A binder for this site on the VPS37 C-terminal domain-containing protein from Platyhelminthes faces a mixed surface. The site is mostly helical, and its nonpolar side chains lie among polar and charged ones. An antibody Fv has to cover the former without leaving the latter cut off from water or a hydrogen-bond partner.

Target sequence: MSGNQDDIDDKEQGNIQSSASVLSDISILNIAKALTENDMRVFLLLNIPLTICINNYEEMRTFNQREAAFSQKTLMYWKKLRETVKDDIKIAELEYALRQSDHKELADILVERNRMNLEITRDLLQK

Starting Fv: VH: EVTLKESGPALVKPTQTLTLTCTFSGFSLSTGFFLAGWIRQPPGKALEWLANIISGDFKQYNPSLKNRLTISKDTSKNQVVLTMTNMDPVDTATYYCARISAKGFEVWGQGTMVTVSS VL: DIQMTQSPSSLSASVGDRVTITCLASEDIYKYLAWYQQKPGKAPKLLIYAADKLASGVPSRFSGSGSGTDYTLTISSLQPEDFATYYCQQYKTTPWTFGGGTKVEIK

Backbone model:
């Protein structure tokens, strides 16, 4: 009898949101480490308001935060803002923004890691 | 203290191209993050946003003037430059540059009056 | 484009009066709203940013309030030096747009 036994009947039903490995917090924070204030085009193409970007930059400078704090906070803001959007749409938006902003190599990493269903790790972005 | 000063011609003939410069003092355009914009004001009328330039050469233009405006920077002269083509008497205005921050247009130049007439 | 409708277009008041100026946005601007003061022959000066935050050096008789589409600038006790035209401006989305201005005349 198989009343409420759900192991075999595991259904990731239509209401279940999934989080692609390239959109994990670790992946987003590592992508953001590769971005600076000179990559404003990336953030604006993701429809992040300019004033949010400016505020995060000024906060980093005022409080002597780490160099990556601005980009990390700003890209995490985007992830939270878009949390109800399907992952494939967000990944396509991020790929487009990176490619349009002279970050072809990072966009290629995003696409390849997404195809493998793997996170973007710091080692992939080091030099 | 950051200050800005506009310069350019006081008189322009119709169809000519206007070039305005905004010179920054107390801040270097070659260092780090900056944002600047241009705003104009016809005599006795409201302010109108024209364009922004953002570090990384990202530019935003008022779509009502889209094909007439070019904004750029010259870091060697510490200047932001606005070019506006095909000038017309309705473009007669005071032109301001301003520094943009999280607070909006935080610091303004004194403005330069441009008259467009024959 | 976001239209900013400012009212009144002009007003006259006495020194010491409470003055209120309103600004309506055609859509939600999420408090990305600034107020500027402009005296004749001078550049605008930032008074209020983020709808309700006082810019550096601005007297505390100036205050801003509002959210969504409805915003207000208040001068709690009008002073002779407050004779000016006041502009609201949204900076949420380009094109950045200004209200039509409110000319404040002191009787």

All structures and outcomes described here are computed, and none has been measured. Residues are numbered sequentially along each chain, not by an antibody scheme. Each trial is compared with the parent, the best design up to that point.

## Trial 1: VH 33

Asparagine in place of VH Phe33 is predicted to be damaging. In the parent, this CDR-H1 ring lies against target Glu37, Met40, Ile54 and Tyr57, whereas the variant cannot be placed reliably. A small polar amide is probably a poor cover for this largely nonpolar patch.

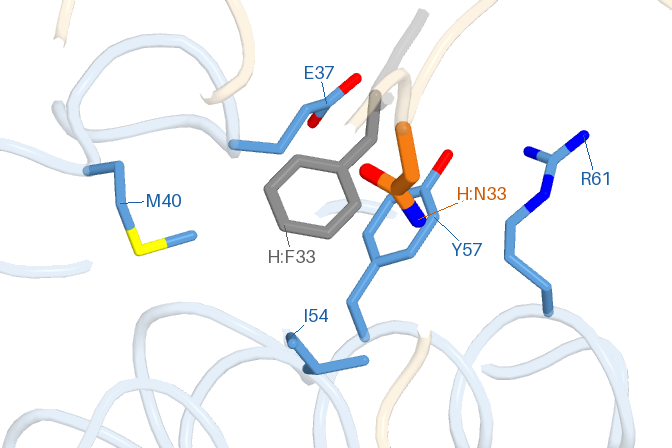
Asparagine (orange) in place of VH Phe33 (gray) is overlaid on the parent's pose, with target Glu37, Met40, Ile54, Tyr57 and Arg61 in blue. These views use one predicted model apiece and draw its polar contacts as dashes; the text counts only contacts that most of the models share.

## Trial 2: VH 33 and 102, VL 91

Valine in place of VH Phe33, methionine in place of VH Ala102 and serine in place of VL Tyr91 are together predicted to be severely damaging. The parent's Ala102, in CDR-H3, touches target Ile54 and Asn55 and hydrogen-bonds through its backbone to target Glu58, while Tyr91, in CDR-L3, meets target Thr51. No dependable complex emerges. Losing two rings or crowding the alanine site could be responsible.

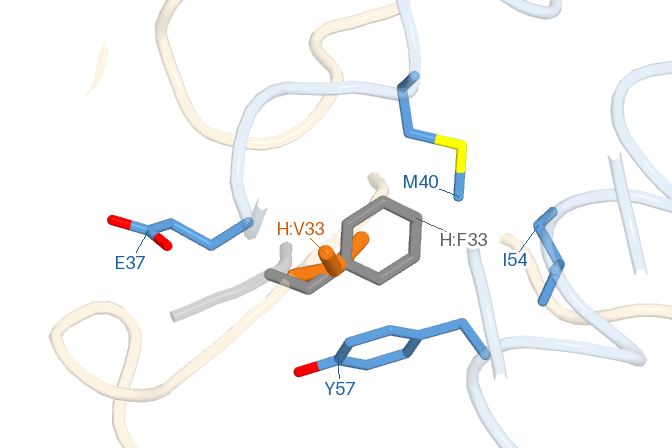
Valine in place of VH Phe33 is shown with target Glu37, Met40, Ile54 and Tyr57.

## Trial 3: VH 58 and 101

With tyrosine in place of VH Phe58 and phenylalanine in place of VH Ser101, the predicted effect is strongly damaging. The parent rests Phe58, in CDR-H2, on target Arg41 and Leu44, and Ser101, in CDR-H3, grazes target Ile54 and Glu58. Both substitutions add bulk that may not fit, but the variant's placement is uncertain.

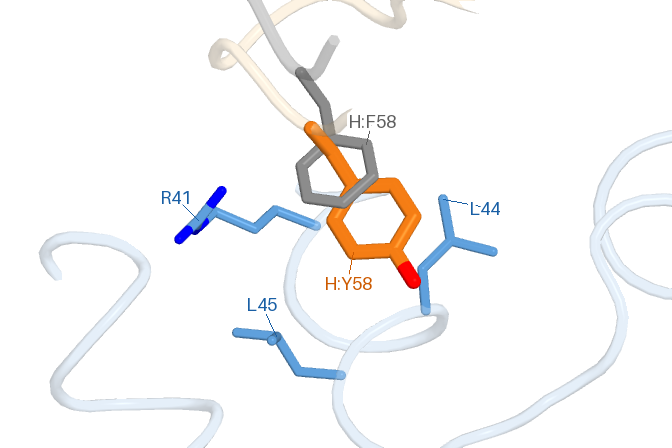
Tyrosine in place of VH Phe58 appears beside target Arg41, Leu44 and Leu45.

## Trial 4: VH 32, VL 32

Alanine in place of VH Gly32, paired with tryptophan in place of VL Tyr32, is predicted to be tolerated but neutral, so the parent is kept. Tryptophan retains tyrosine's CDR-L1 contacts with target Thr51 and Ile52, suggesting that a larger ring adds little. VH position 32 makes no lasting contact either way, and VH Ala102 loses its packing on target Ile54.

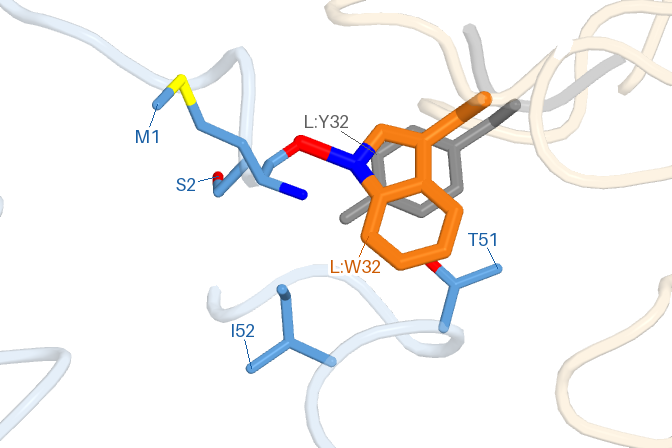
Tryptophan in place of VL Tyr32 is drawn with target residues including Thr51 and Ile52.

## Trial 5: VH 55 and 101

Combining glutamine in place of VH Ser55 with tyrosine in place of VH Ser101 is predicted to be highly damaging. Ser55, in CDR-H2, has no steady partner in the parent, and the variant's contacts are unresolved. Together with trial 3, this hints that position 101 lacks room for a ring, although neither trial isolates it.

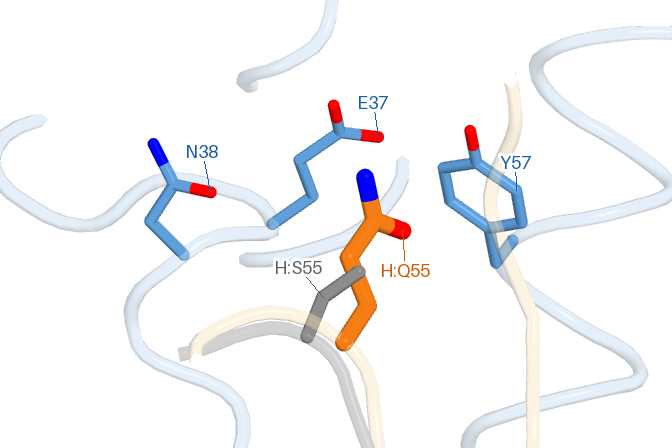
Glutamine in place of VH Ser55 is shown with target Glu37, Asn38 and Tyr57.

## Trial 6: VH 56

Leucine in place of VH Gly56 is predicted to be damaging. This CDR-H2 glycine has no persistent target contact and the variant has no trustworthy pose, so contacts do not explain the result. The loop may need a backbone shape that glycine adopts more easily.

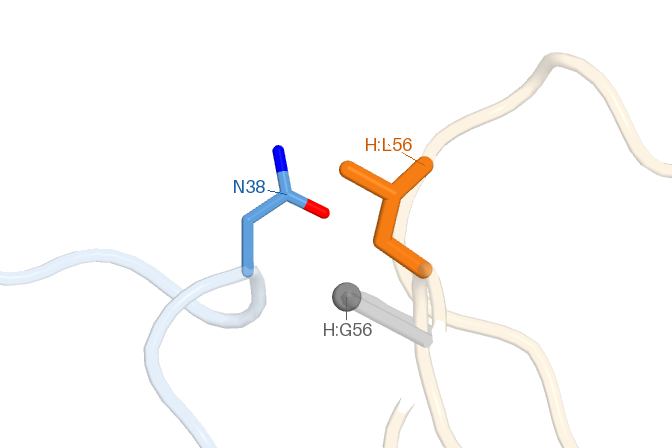
Leucine in place of VH Gly56 is overlaid on the parent's pose, with target Asn38.

## Trial 7: VH 56 and 102

For glutamate in place of VH Gly56 with tyrosine in place of VH Ala102, the predicted effect is severely damaging. The resulting arrangement is uncertain. A ring may be too large where alanine meets target Ile54 and Asn55, and losing the glycine could add its own cost.

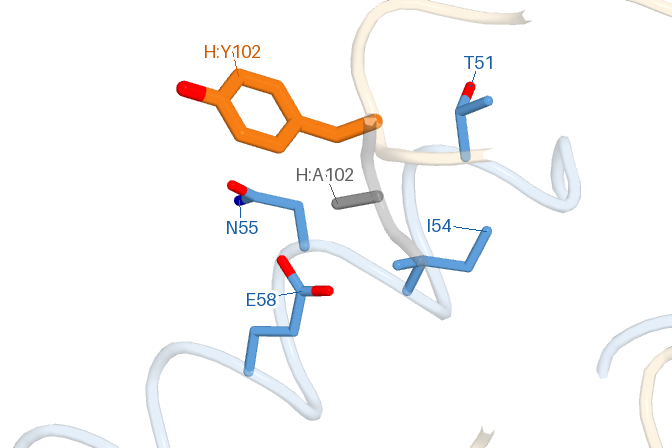
Tyrosine in place of VH Ala102 appears with target Thr51, Ile54, Asn55 and Glu58.

## Trial 8: VH 33 and 58

Isoleucine in place of VH Phe33 and glutamine in place of VH Phe58 are jointly predicted to be damaging. The rings that cover target Met40, Tyr57 and Leu44 are gone, and no clear binding mode results. Isoleucine may lack the necessary flat surface, or glutamine may be too polar.

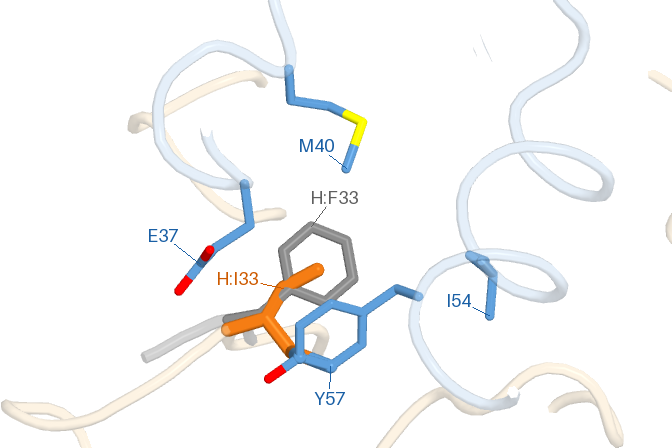
Isoleucine in place of VH Phe33 is drawn beside target Glu37, Met40, Ile54 and Tyr57.

## Trial 9: VH 33 and 60, VL 91

This trial puts serine in place of VH Phe33, tryptophan in place of VH Gln60 and glutamine in place of VL Tyr91, and is predicted to be strongly damaging. Two packing rings give way to polar groups, while bulk arrives where Gln60, in CDR-H2, only brushes target Leu50. Any of these could contribute, and the new contacts cannot be assigned.

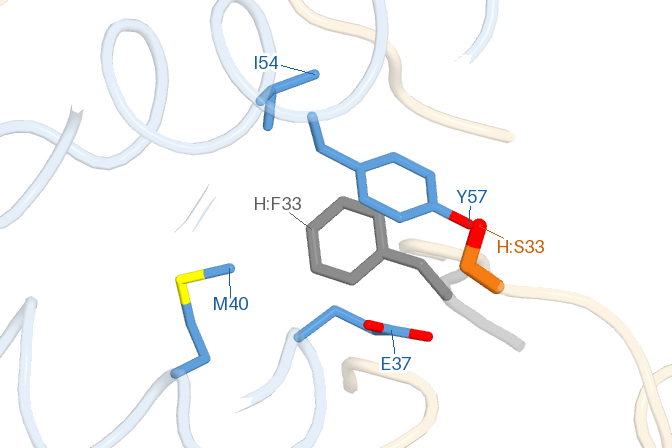
Serine in place of VH Phe33 is overlaid on the parent's pose, with target Glu37, Met40, Ile54 and Tyr57.

## Trial 10: VL 96

Tyrosine in place of VL Trp96 has a damaging predicted effect. The parent's CDR-L3 indole sits against target Leu50, but the variant is not positioned with confidence. In this background, the smaller, more polar ring may cover the leucine less well.

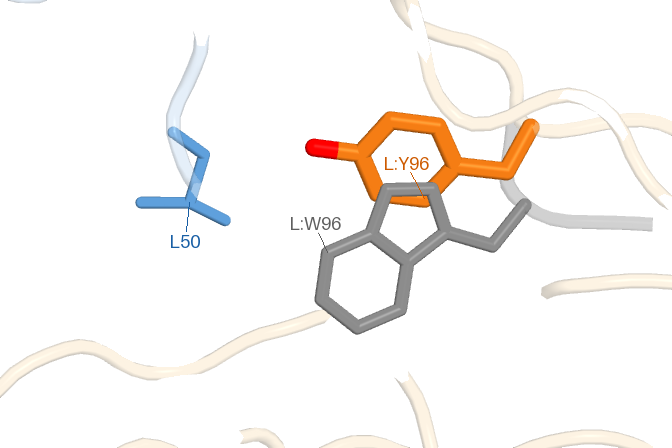
Tyrosine in place of VL Trp96 is shown with target Leu50.

## Trial 11: VL 32

Asparagine in place of VL Tyr32 is predicted to be damaging. Tyrosine lies on target Thr51 and Ile52, whereas the variant's orientation is unsettled. Since tryptophan is tolerated here, a likely cause is the loss of nonpolar surface.

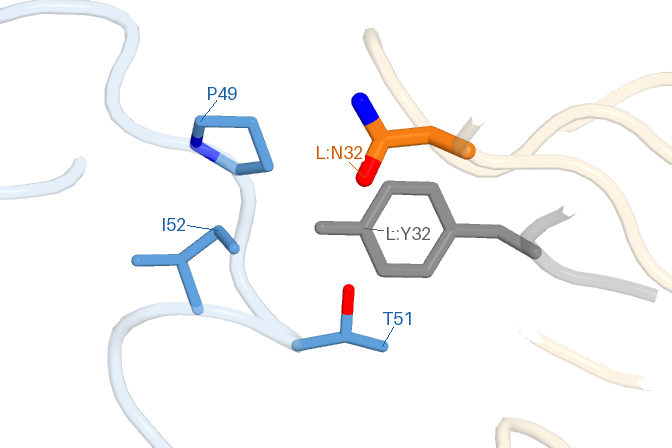
Asparagine in place of VL Tyr32 appears with target Pro49, Thr51 and Ile52.

## Trial 12: VL 32 and 92

Leucine in place of VL Tyr32, together with phenylalanine in place of VL Lys92, is predicted to be advantageous. Leucine keeps the contact with target Ile52 and exchanges target Thr51 for Pro49. In CDR-L3, where lysine has no steady partner, phenylalanine reaches target Pro49 and Leu81. VL Tyr30 also gains target Leu81, although VH Ile54 loses target Met40. Wider nonpolar coverage plausibly explains the joint gain, and both substitutions are carried forward.

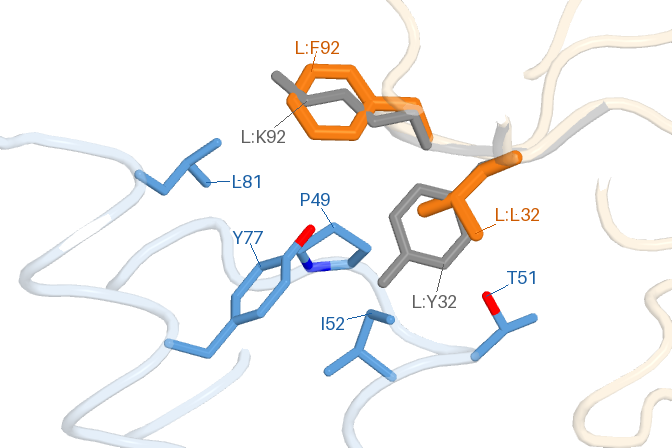
Leucine in place of VL Tyr32 and phenylalanine in place of VL Lys92 are shown with target Pro49, Ile52 and Leu81, the old binder overlaid on the new pose.

## Trial 13: VH 58

Isoleucine in place of VH Phe58 is predicted to be advantageous. In the current parent the ring contacts target Arg41, Leu44 and Leu45; isoleucine keeps the first two and trades Leu45 for target Met40. Its branched, nonpolar shape may fit this helical surface better. The variant becomes the parent.

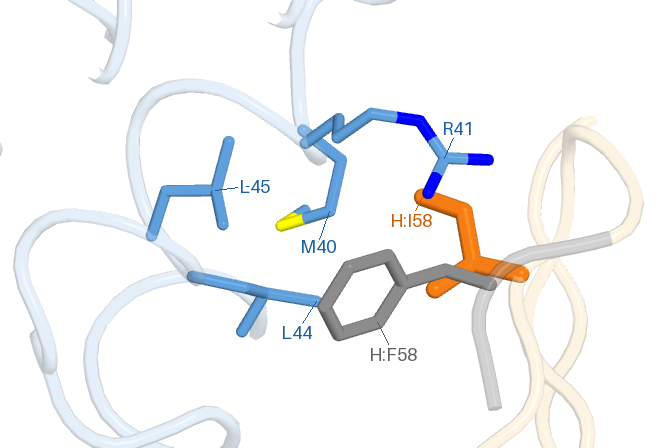
Isoleucine in place of VH Phe58 is drawn with target Met40, Arg41, Leu44 and Leu45.

## Trial 14: VH 33, 35 and 57

Tyrosine in place of VH Phe33, alanine in place of VH Leu35 and histidine in place of VH Asp57 are collectively predicted to be advantageous. Tyrosine keeps a ring on target Met40 and Tyr57, but neither it nor VH Ala102 now packs against target Ile54. Leu35, in CDR-H1, contacts target Leu50 and Ile54, whereas alanine merely skims the latter. VH Ile100 gains target Leu50, perhaps using the vacated space. Position 57, in CDR-H2, grazes target Arg41 before and after. No substitution can be credited alone, and all three are carried forward.

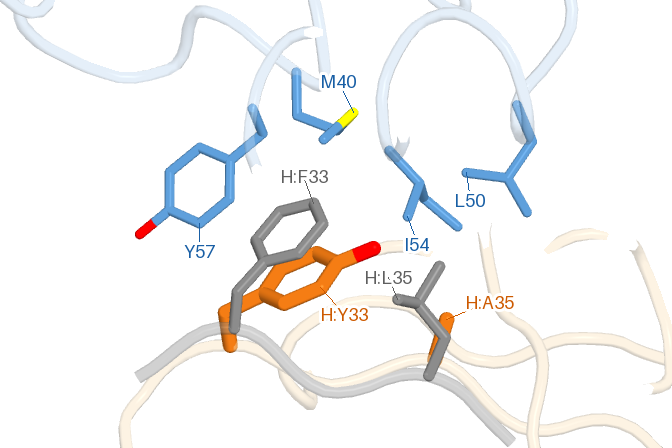
Tyrosine in place of VH Phe33 and alanine in place of VH Leu35 appear with target Met40, Leu50, Ile54 and Tyr57.

## Trial 15: VH 57, VL 32 and 96

Aspartate in place of VH His57, phenylalanine in place of VL Leu32 and tyrosine in place of VL Trp96 are predicted to be tolerated, with little net change, so the parent stands. Aspartate still brushes target Arg41, and phenylalanine retains target Pro49 and Ile52, but tyrosine scarcely reaches target Leu50. Two gains may compensate: a backbone hydrogen bond from VH Gly56 to target Arg41, and packing of VH Ile100 against target Ile54.

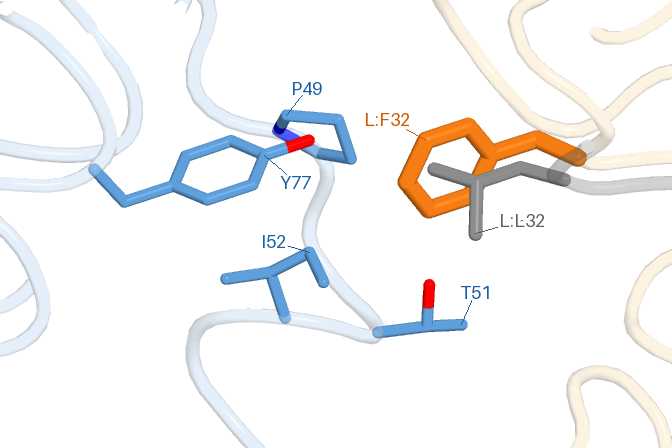
Phenylalanine in place of VL Leu32 is shown with target Pro49, Thr51, Ile52 and Tyr77.

## The resulting design

The best design overall comes from trial 14. It is predicted to be far better than the starting Fv, and its interface is modelled with confidence.

Final Fv: VH: EVTLKESGPALVKPTQTLTLTCTFSGFSLSTGYFAAGWIRQPPGKALEWLANIISGHIKQYNPSLKNRLTISKDTSKNQVVLTMTNMDPVDTATYYCARISAKGFEVWGQGTMVTVSS VL: DIQMTQSPSSLSASVGDRVTITCLASEDIYKLLAWYQQKPGKAPKLLIYAADKLASGVPSRFSGSGSGTDYTLTISSLQPEDFATYYCQQYFTTPWTFGGGTKVEIK

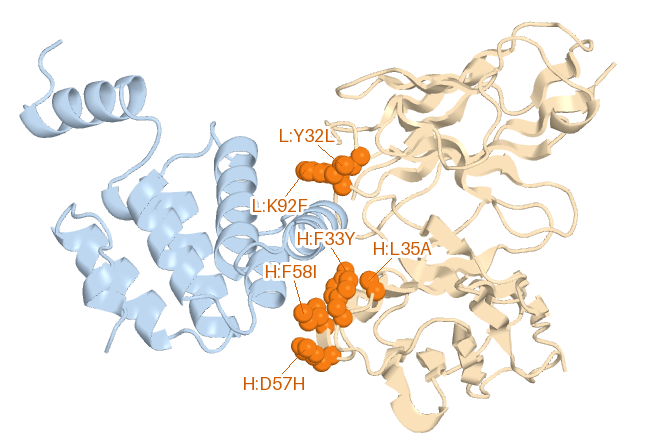
The final complex shows the target in pale blue and the binder in pale orange, with side chains that differ from the start as orange spheres.

The predictions favor broad, mostly nonpolar coverage from both chains. On VH, this means an aromatic ring at 33 against target Met40 and Tyr57, and isoleucine at 58 against target Met40 and Arg41. Target Leu50 is covered by VH Ile54, VH Ile100 and VL Trp96, an arrangement compatible with a small residue at VH 35. On VL, the favored pattern pairs a hydrophobic side chain at 32 with phenylalanine at 92, spanning target Pro49, Ile52 and Leu81. VL Tyr30 adds to this patch, and VL Tyr91 covers target Thr51.

The predictions disfavor small polar residues at VH 33 and VL 32, and replacement of VH Gly56. Shrinking VL Trp96 is costly alone, though tolerated in one combination. Bulky residues at VH 101 and 102 also look best avoided, although that evidence comes only from combined substitutions.